The target was ferrous iron transport protein A from Propionispora, or possibly one domain of it. Its site combined a loop and the flanking strands with nearby helices and a stretch near the amino terminus.

Target sequence: MNLTQLKSGDAGLITALQRLSGADQRKLIAFGLVPGALLQVLQTMPVYVVKIENTELALDYEMARAIVVRRKF

Starting antibody Fv: VH: EVQLQQSGPDLVKPGASVKISCKTSGYTFTDSIMHWVKQSHGKSLEWIGGINLIQDKFSYNQKFKDKATMTVDKSSSTGYMELRSLTSEDSAVYYCTRMDYSDDSSSTRFYWGQGTLVTVSS VL: DIQMTQTTSSLSASLGDRVTITCSASQGFFRFFNWYQQKPDGTVKLLIYYADKLASGVPSRFSGSGSGTDYSLTISNLEPEDIATYYCQQYLSLPLTFGGGTKLEIK

Co-folded model of the target and the binder:
């Protein structure tokens, strides 16, 4: 499943990044959005906002759709 | 081709209700967010509310929470907005919009319906 | 709520001119920022998304720029079809908010 399928308050384990531009991929990596990282969804509209460790990052739908996750309860 | 086709213009009396439809095609309706926007006499645009159809999450602008009700019919890929207890201040053009991404590009897009004129006459 | 301000409500220019329309936000440094064109018949089209990215099918004479709270839309080589009202919009947080619009007229 991808990040856009998680709800506010859900946690997800990143398992893969799908096809992204090199610039977008470097941006995600710089903020720690890499396979093995745990994220928490803070907001799903109008864009996704996630928390990684102590950092909050806003993602448009194209970036959010590219993040493959496993839901964590 | 992405299309949002809105219902035709409506002339209504004060105190009545109106329900505007927004029929969509050319994309996966349930993989999108639909928004509704009001424009009074060519003035600034105001956000009424939105529906994250991926999440089935409805959000309203507090200003419109007691005026507007949004619903969807997923089987016909159609969104609806009902405006109740109409007054002259509700006379406006109402747009449905889609926030989305393309299957073949990495972009966020807003697509707009053609607008629905609602006129509340005394 | 994030207020969006377009201080110029109406602008006149000649064909072939370079035109710049500005928009400022009341708070925040953000990149989730759109420009729309509304034609006289009421049709609305996205021109620029994510502050500076050109939407599909939009002529390259349109460009967006800015950062922080201050953003601009530039039209190089103005054409007759560019008669419209131009709106800025933030899409970072709810409620979505729009600028008051800048009506572009050709002399």
């Amino acid at each position: 499943m991808n990040l856009t399928q998680l709800k506010s308050g859900d946690a997800g384990l990143i398992t893969a990044l799908q096809r992204l531009s090199g610039a977008d991929q470097r941006k995600l990596i710089a903020f720690g959005l890499v396979p093995g990282a745990l994220l928490q969804v803070l907001q799903t509209m109008p864009v996704y906002v996630v928390k990684i460790e102590n950092t909050e990052l806003a993602l448009d739908y194209e970036m959010a759709r590219a993040i493959v996750v496993r839901r964590k309860f | 081709e992405v299309q949002l086709q809105q219902s035709g213009p409506d002339l209504v009396k004060p105190g009545a209700s109106v329900k505007i439809s927004c029929k969509t095609s050319g994309y996966t309706f349930t993989d999108s967010i639909m928004h509704w926007v009001k424009q009074s006499h060519g003035k600034s645009l105001e956000w009424i509310g939105g529906i994250n159809l991926i999440q089935d999450k409805f959000s309203y602008n507090q200003k419109f929470k007691d005026k507007a009700t949004m619903t969807v019919d997923k089987s016909s890929s159609t969104g609806y907005m009902e405006l109740r207890s109409l007054t002259s201040e509700d006379s406006a053009v109402y747009y449905c919009t889609r926030m989305d991404y393309s299957d073949d590009s990495s972009s966020t897009r807003f697509y707009w319906g053609q607008g629905t004129l609602v006129t509340v006459s005394s | 709520d994030i207020q969006m301000t377009q201080t110029t409500s109406s602008l006149s220019a000649s064909l072939g001119d370079r035109v710049t329309i500005t928009c400022s936000a009341s708070q925040g440094f953000f990149r989730f920022f759109n420009w729309y064109q509304q034609k006289p018949d009421g049709t609305v089209k996205l021109l620029i998304y994510y502050a500076d990215k050109l939407a599909s099918g939009v002529p390259s004479r349109f460009s967006g720029s800015g950062s922080g709270t201050d953003y601009s839309l530039t039209i190089s080589n103005l054409e007759p079809e560019d008669i419209a009202t131009y709106y800025c919009q933030q899409y970072l947080s709810l409620p979505l908010t729009f600028g008051g619009g800048t009506k572009l007229e050709i002399k």

All complexes were modelled, and every binding outcome is a prediction drawn from them. Numbering is sequential along each chain. Antibody residues are labelled heavy or light, and unlabelled residues belong to the target.

## Candidate 1

Heavy Lys57Glu, heavy Met99Gln and light Ser93Arg came together. The lysine had grazed Ser8, Thr44 and Met45, while the methionine rested against Pro46 and the serine just reached it.

The modelled interaction became much stronger, making this the parent sequence. Heavy Glu57 hydrogen-bonded to Thr44 and heavy Gln99 to the Pro46 backbone, while light Arg93 stayed peripheral. The new bonds probably helped, though no change was isolated.

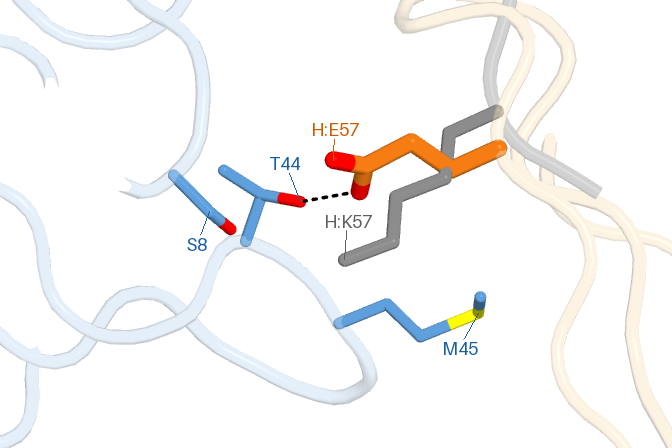
Heavy Lys57Glu, with the old side chain gray, the new one orange, and target Ser8, Thr44 and Met45 blue. Here and below, any dashes link polar atoms that lie close in one sampled model; some don't hold up in repeat predictions, and the text doesn't count them.

## Candidate 2

Heavy Gly50Asp, heavy Arg109Pro and light Tyr91Thr replaced a glycine skimming Met45, an arginine salt-bridged to Glu62 and a tyrosine against Pro46 and Val47. A much weaker binder was expected, and no reliable pose emerged. Crowding, a lost charge pair or reduced aromatic packing could each have contributed.

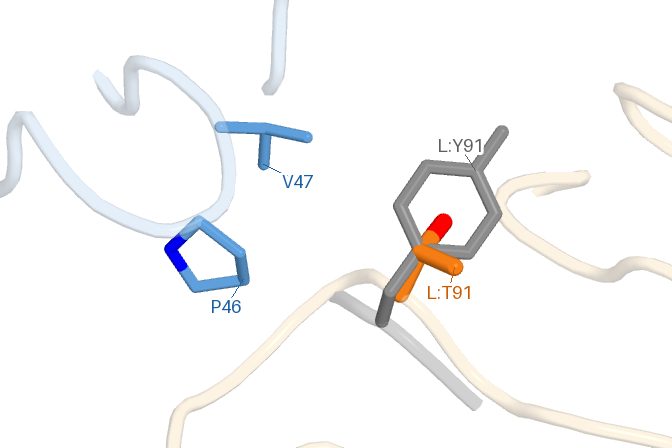
Light Tyr91Thr beside target Pro46 and Val47.

## Candidate 3

This candidate combined heavy Gly50Glu, heavy Glu57Ser and heavy Ser59Leu. The original glycine and serine had brushed Met45, and the glutamate had bonded to Thr44. The modelled interaction weakened sharply, leaving the antibody's placement uncertain. Added bulk near Met45 or removal of the bonding glutamate may have been responsible.

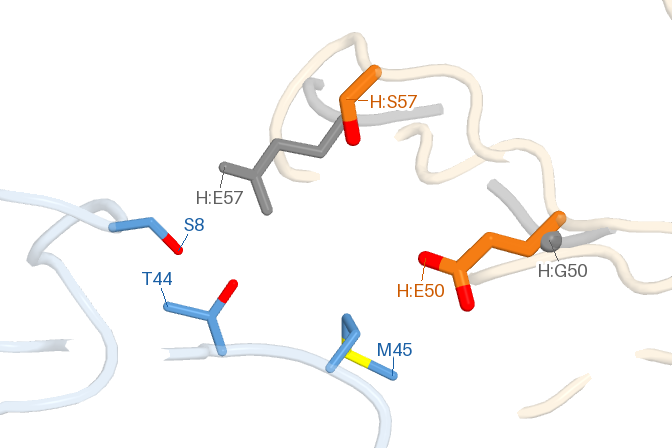
Heavy Glu57Ser and heavy Gly50Glu with target Ser8, Thr44 and Met45.

## Candidate 4

Heavy Asn52Phe replaced an amide lying against Met45. The modelled interaction held steady, and the parent sequence was kept. The ring contacted Thr44, Met45 and Tyr48, suggesting room for a larger group but little reward for filling it.

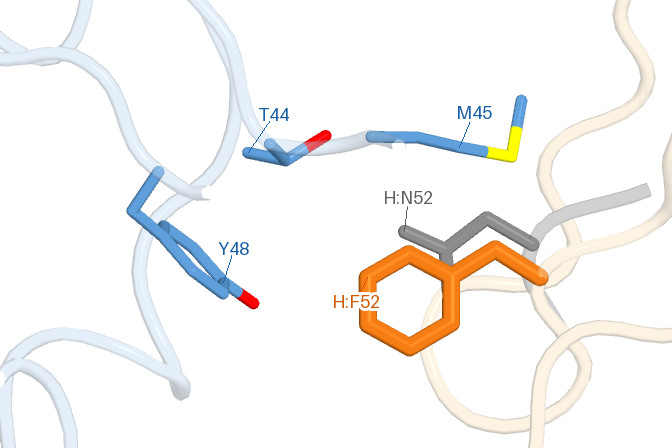
Heavy Asn52Phe among target Thr44, Met45 and Tyr48.

## Candidate 5

Heavy Ile33Phe altered a contact with Met45, heavy Ile54Met a faint one with Thr4 and Tyr61, and light Phe32Trp a ring covering Val47, Ala58, Leu59 and Asp60. Predicted binding was about the same, and none was retained. Both new rings kept their predecessors' partners, while the methionine found no stable contact, so the extra bulk apparently added little.

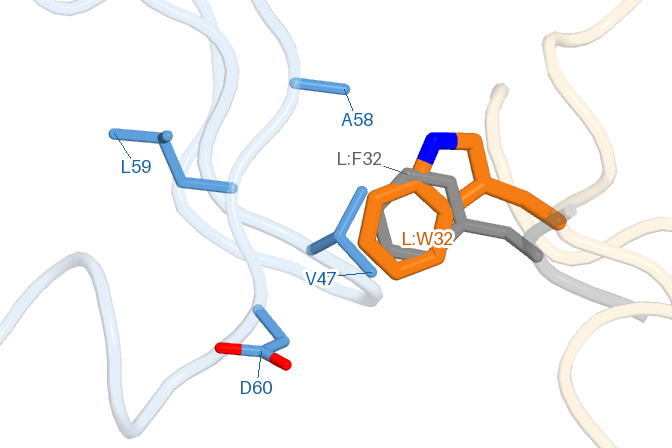
Light Phe32Trp with target Val47, Ala58, Leu59 and Asp60.

## Candidate 6

Light Leu94Val shortened a side chain touching Met45 and Pro46. The modelled interaction was essentially as strong as before, so leucine stayed. Valine kept only Met45, but heavy Ile33 picked up Pro46, one of several adjustments that may have compensated.

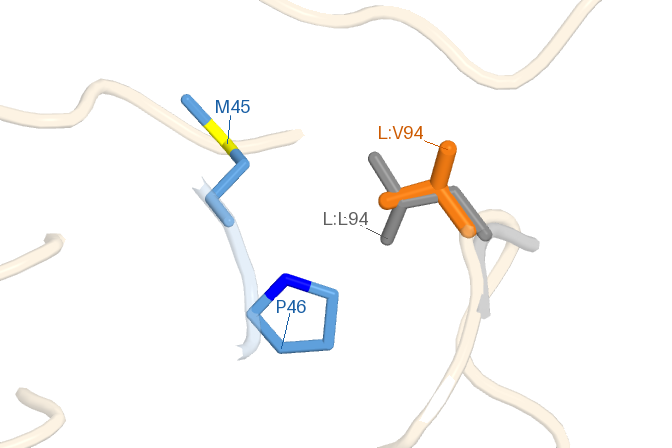
Light Leu94Val near target Met45 and Pro46.

## Candidate 7

Heavy Asp103Glu lengthened an acid that scarcely reached Arg65 in the parent sequence. The candidate was expected to bind comparably and was not adopted. Glutamate also met Arg65 only marginally, so the added reach produced no salt bridge.

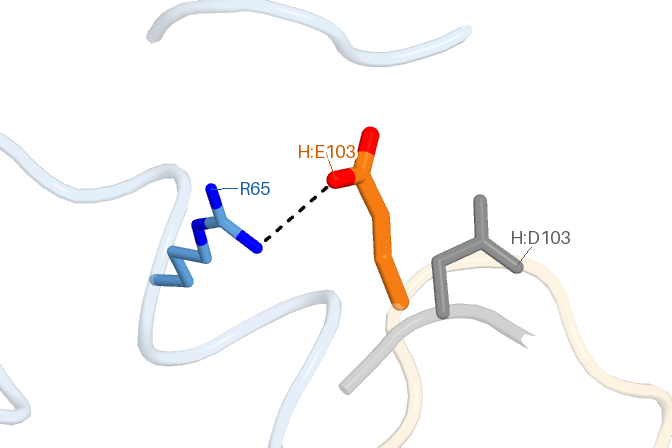
Heavy Asp103Glu and target Arg65.

## Candidate 8

Light Leu96Pro changed a residue nestled against Pro46. The modelled interaction got stronger, and this became the parent sequence.

Proline kept that contact. Elsewhere, heavy Asn52 traded Met45 packing for a hydrogen bond to Tyr48, heavy Ile54 settled against Thr4 and Gln5, and heavy Gln55 lost its bond to the Thr4 backbone. Proline restricts backbone motion, which may have helped seat the whole antibody differently.

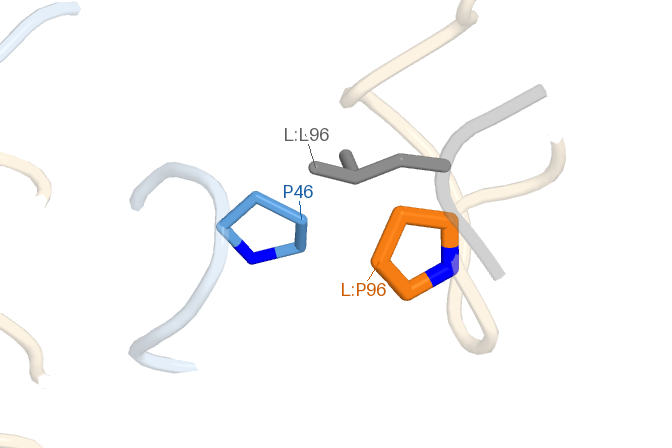
Light Leu96Pro next to target Pro46.

## Candidate 9

Heavy Gly50Gln, heavy Ser106Val and light Pro96Ala affected a slight contact with Met45 and packing against Glu62 and Pro46, respectively. The result was expected to be a far weaker binder, with no dependable pose. Heavy position 50 may lack room for a larger residue, although losing the proline or serine could also have mattered.

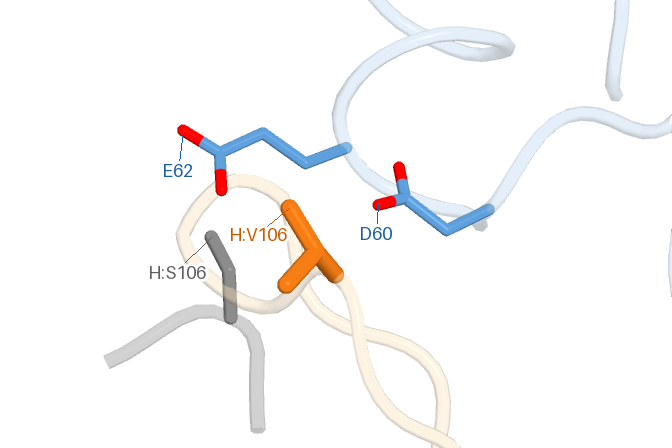
Heavy Ser106Val, overlaid on the parent's pose, with target Asp60 and Glu62.

## Candidate 10

Light Leu94Arg put a charge where leucine had touched Gln43, Met45 and Pro46. The modelled interaction got much weaker. Arginine contacted Met45 and bonded to its backbone, but the other packing disappeared, as did the bond from heavy Asn52 to Tyr48. A long, charged group probably fitted poorly against this nonpolar patch.

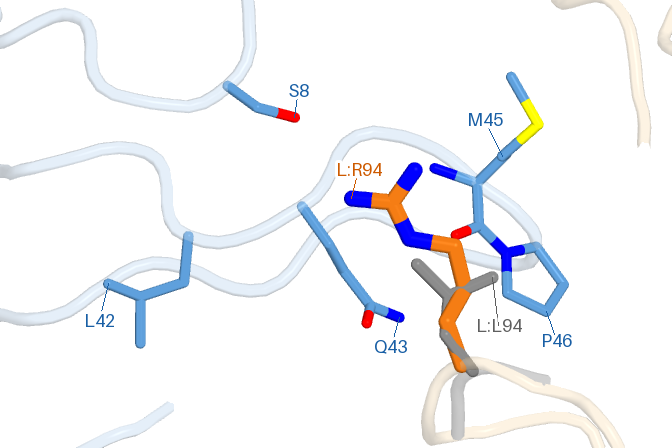
Light Leu94Arg with target residues including Gln43, Met45 and Pro46.

## Candidate 11

Heavy Ile54Val, heavy Tyr101Lys and light Tyr91Lys were combined. The isoleucine had met Thr4 and Gln5, the heavy tyrosine Tyr61, and the light tyrosine Pro46 and Val47. Predicted binding fell steeply.

Valine kept only Gln5, heavy Lys101 moved to Arg65, and light Lys91 kept only Pro46. Hydrogen bonds to Thr44 and Pro46 also vanished, suggesting that exchanging rings for charges unsettled the interface.

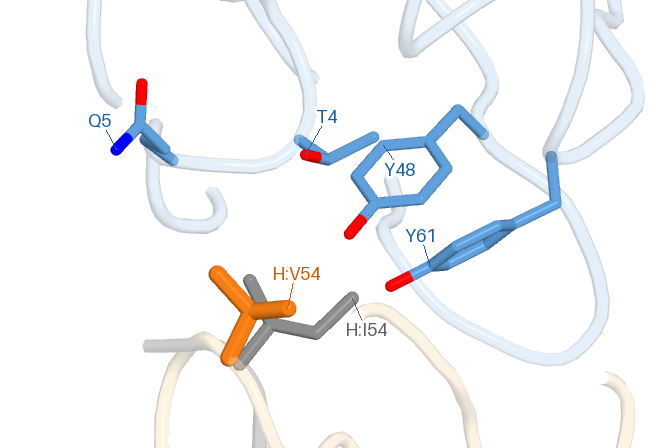
Heavy Ile54Val with target Thr4, Gln5, Tyr48 and Tyr61.

## Candidate 12

Heavy Ile54Phe alone enlarged the residue against Thr4 and Gln5. A weaker binder was expected. Phenylalanine retained only Gln5, and the bonds from heavy Asn52 to Tyr48 and heavy Gln55 to Thr44 were lost, perhaps because the ring displaced its neighbours.

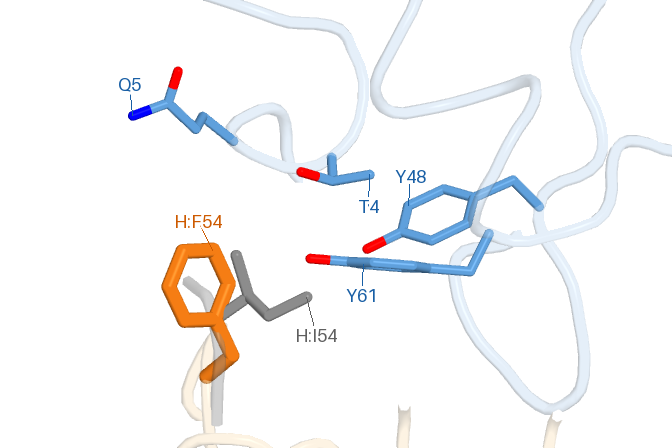
Heavy Ile54Phe beside target Thr4, Gln5, Tyr48 and Tyr61.

## Candidate 13

The changes were heavy Ile51Leu, heavy Asn52Lys and light Tyr91Asp. Isoleucine had grazed Met45, asparagine had bonded to Tyr48 and the Thr44 backbone, and tyrosine had covered Pro46 and Val47. The modelled interaction weakened.

Leucine remained marginal and lysine preserved both bonds, but aspartate lost Val47 and heavy Ile54 left Thr4 and Gln5. Reduced nonpolar packing was a plausible cause.

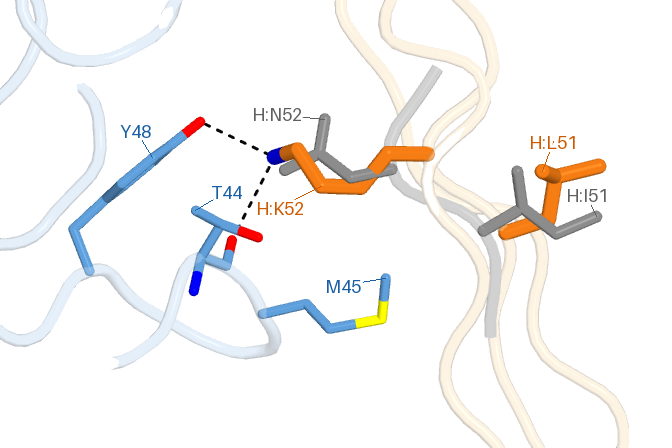
Heavy Asn52Lys and heavy Ile51Leu with target Thr44, Met45 and Tyr48.

## Candidate 14

Heavy Asn52Asp changed the partner of Thr44 and Tyr48, heavy Ile54Phe that of Thr4 and Gln5, and heavy Tyr101Leu that of Tyr61. This was expected to be a weaker binder.

Aspartate, which lacks asparagine's donor group, lost both hydrogen bonds. Phenylalanine met Thr4 and Tyr61, and leucine kept Tyr61. Since the phenylalanine was unfavorable alone, the other changes' costs remained unclear.

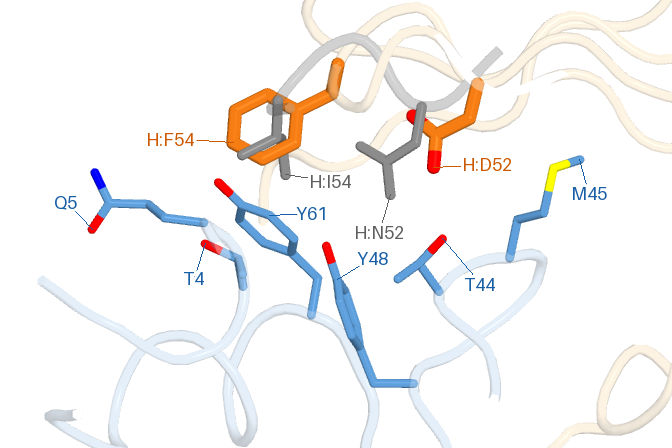
Heavy Ile54Phe and heavy Asn52Asp with target residues including Thr4, Thr44, Tyr48 and Tyr61.

## Candidate 15

Heavy Gln55Tyr replaced a residue that lay against Gln5 and Lys7 and bonded to Thr44 and the Leu6 backbone. The modelled interaction became far weaker. Tyrosine bonded to the Thr4 and Gln5 backbones instead, while heavy Asn52 lost both its bonds. Accommodating the ring probably pushed this antibody loop out of position.

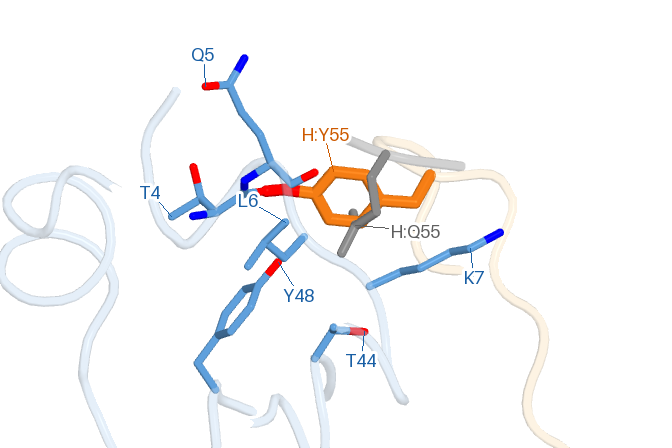
Heavy Gln55Tyr among target Thr4, Gln5, Leu6, Lys7, Thr44 and Tyr48.

## Candidate 16

Heavy Gln55Ile removed the same bonding glutamine, alongside light Phe32Trp at Val47 and Ala58 and light Leu94Ala at Gln43, Met45 and Pro46. Expected binding hardly moved, and the parent sequence stood.

Isoleucine contacted Gln5, Lys7 and Thr44 without hydrogen bonds, tryptophan extended to Leu59 and Asp60, and alanine made only glancing contacts. Gains and losses may have cancelled.

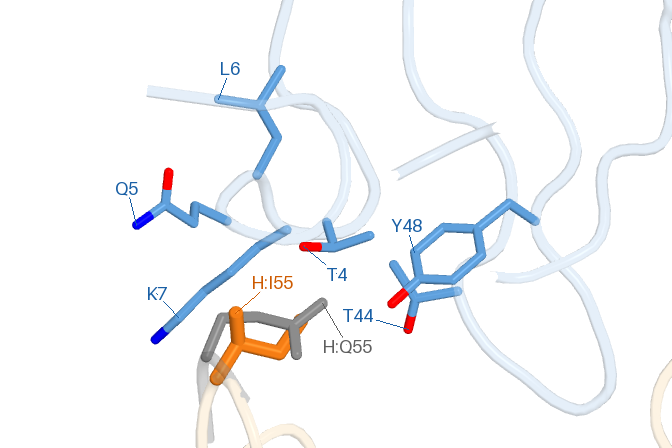
Heavy Gln55Ile with target residues including Gln5, Lys7 and Thr44.

## The resulting design

Candidate 8 was best overall, carrying heavy Lys57Glu, heavy Met99Gln, light Ser93Arg and light Leu96Pro. It was expected to be a much stronger binder than the start, with moderate confidence in its modelled interface.

Final sequence: VH: EVQLQQSGPDLVKPGASVKISCKTSGYTFTDSIMHWVKQSHGKSLEWIGGINLIQDEFSYNQKFKDKATMTVDKSSSTGYMELRSLTSEDSAVYYCTRQDYSDDSSSTRFYWGQGTLVTVSS VL: DIQMTQTTSSLSASLGDRVTITCSASQGFFRFFNWYQQKPDGTVKLLIYYADKLASGVPSRFSGSGSGTDYSLTISNLEPEDIATYYCQQYLRLPPTFGGGTKLEIK

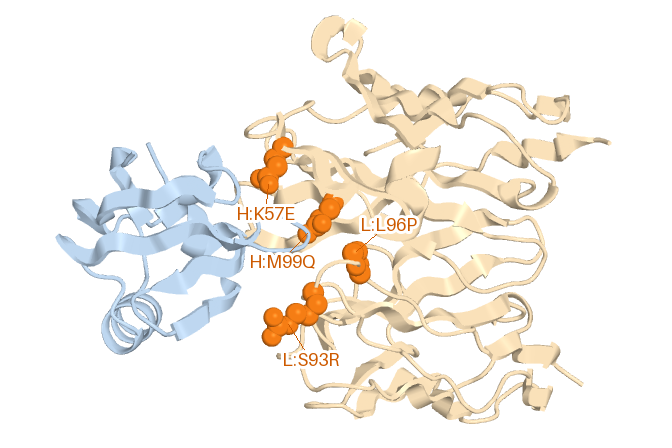
The final complex, with the target pale blue, the antibody pale orange and side chains differing from the start as orange spheres.

The predictions favored nonpolar cover over Met45, Pro46 and Val47, supplied by heavy Ile33, aromatic rings at light 32 and 91, an aliphatic residue at light 94 and proline at light 96. That proline was the only gain traced to a single change.

Around this patch they favored hydrogen-bonding side chains: heavy Asn52, heavy Gln55 and heavy Glu57 at Thr44, and heavy Gln99 at the Pro46 backbone. Some nonpolar replacements at heavy 52 and 55 were tolerated without gain. Heavy Ile54 against Thr4 and Gln5, and heavy Tyr101 against Tyr61, added packing at the edges.

The clearest things to avoid were arginine at light 94, phenylalanine at heavy 54 and tyrosine at heavy 55. The predictions also favored keeping heavy Gly50 and light Tyr91, although those were only ever replaced alongside other changes.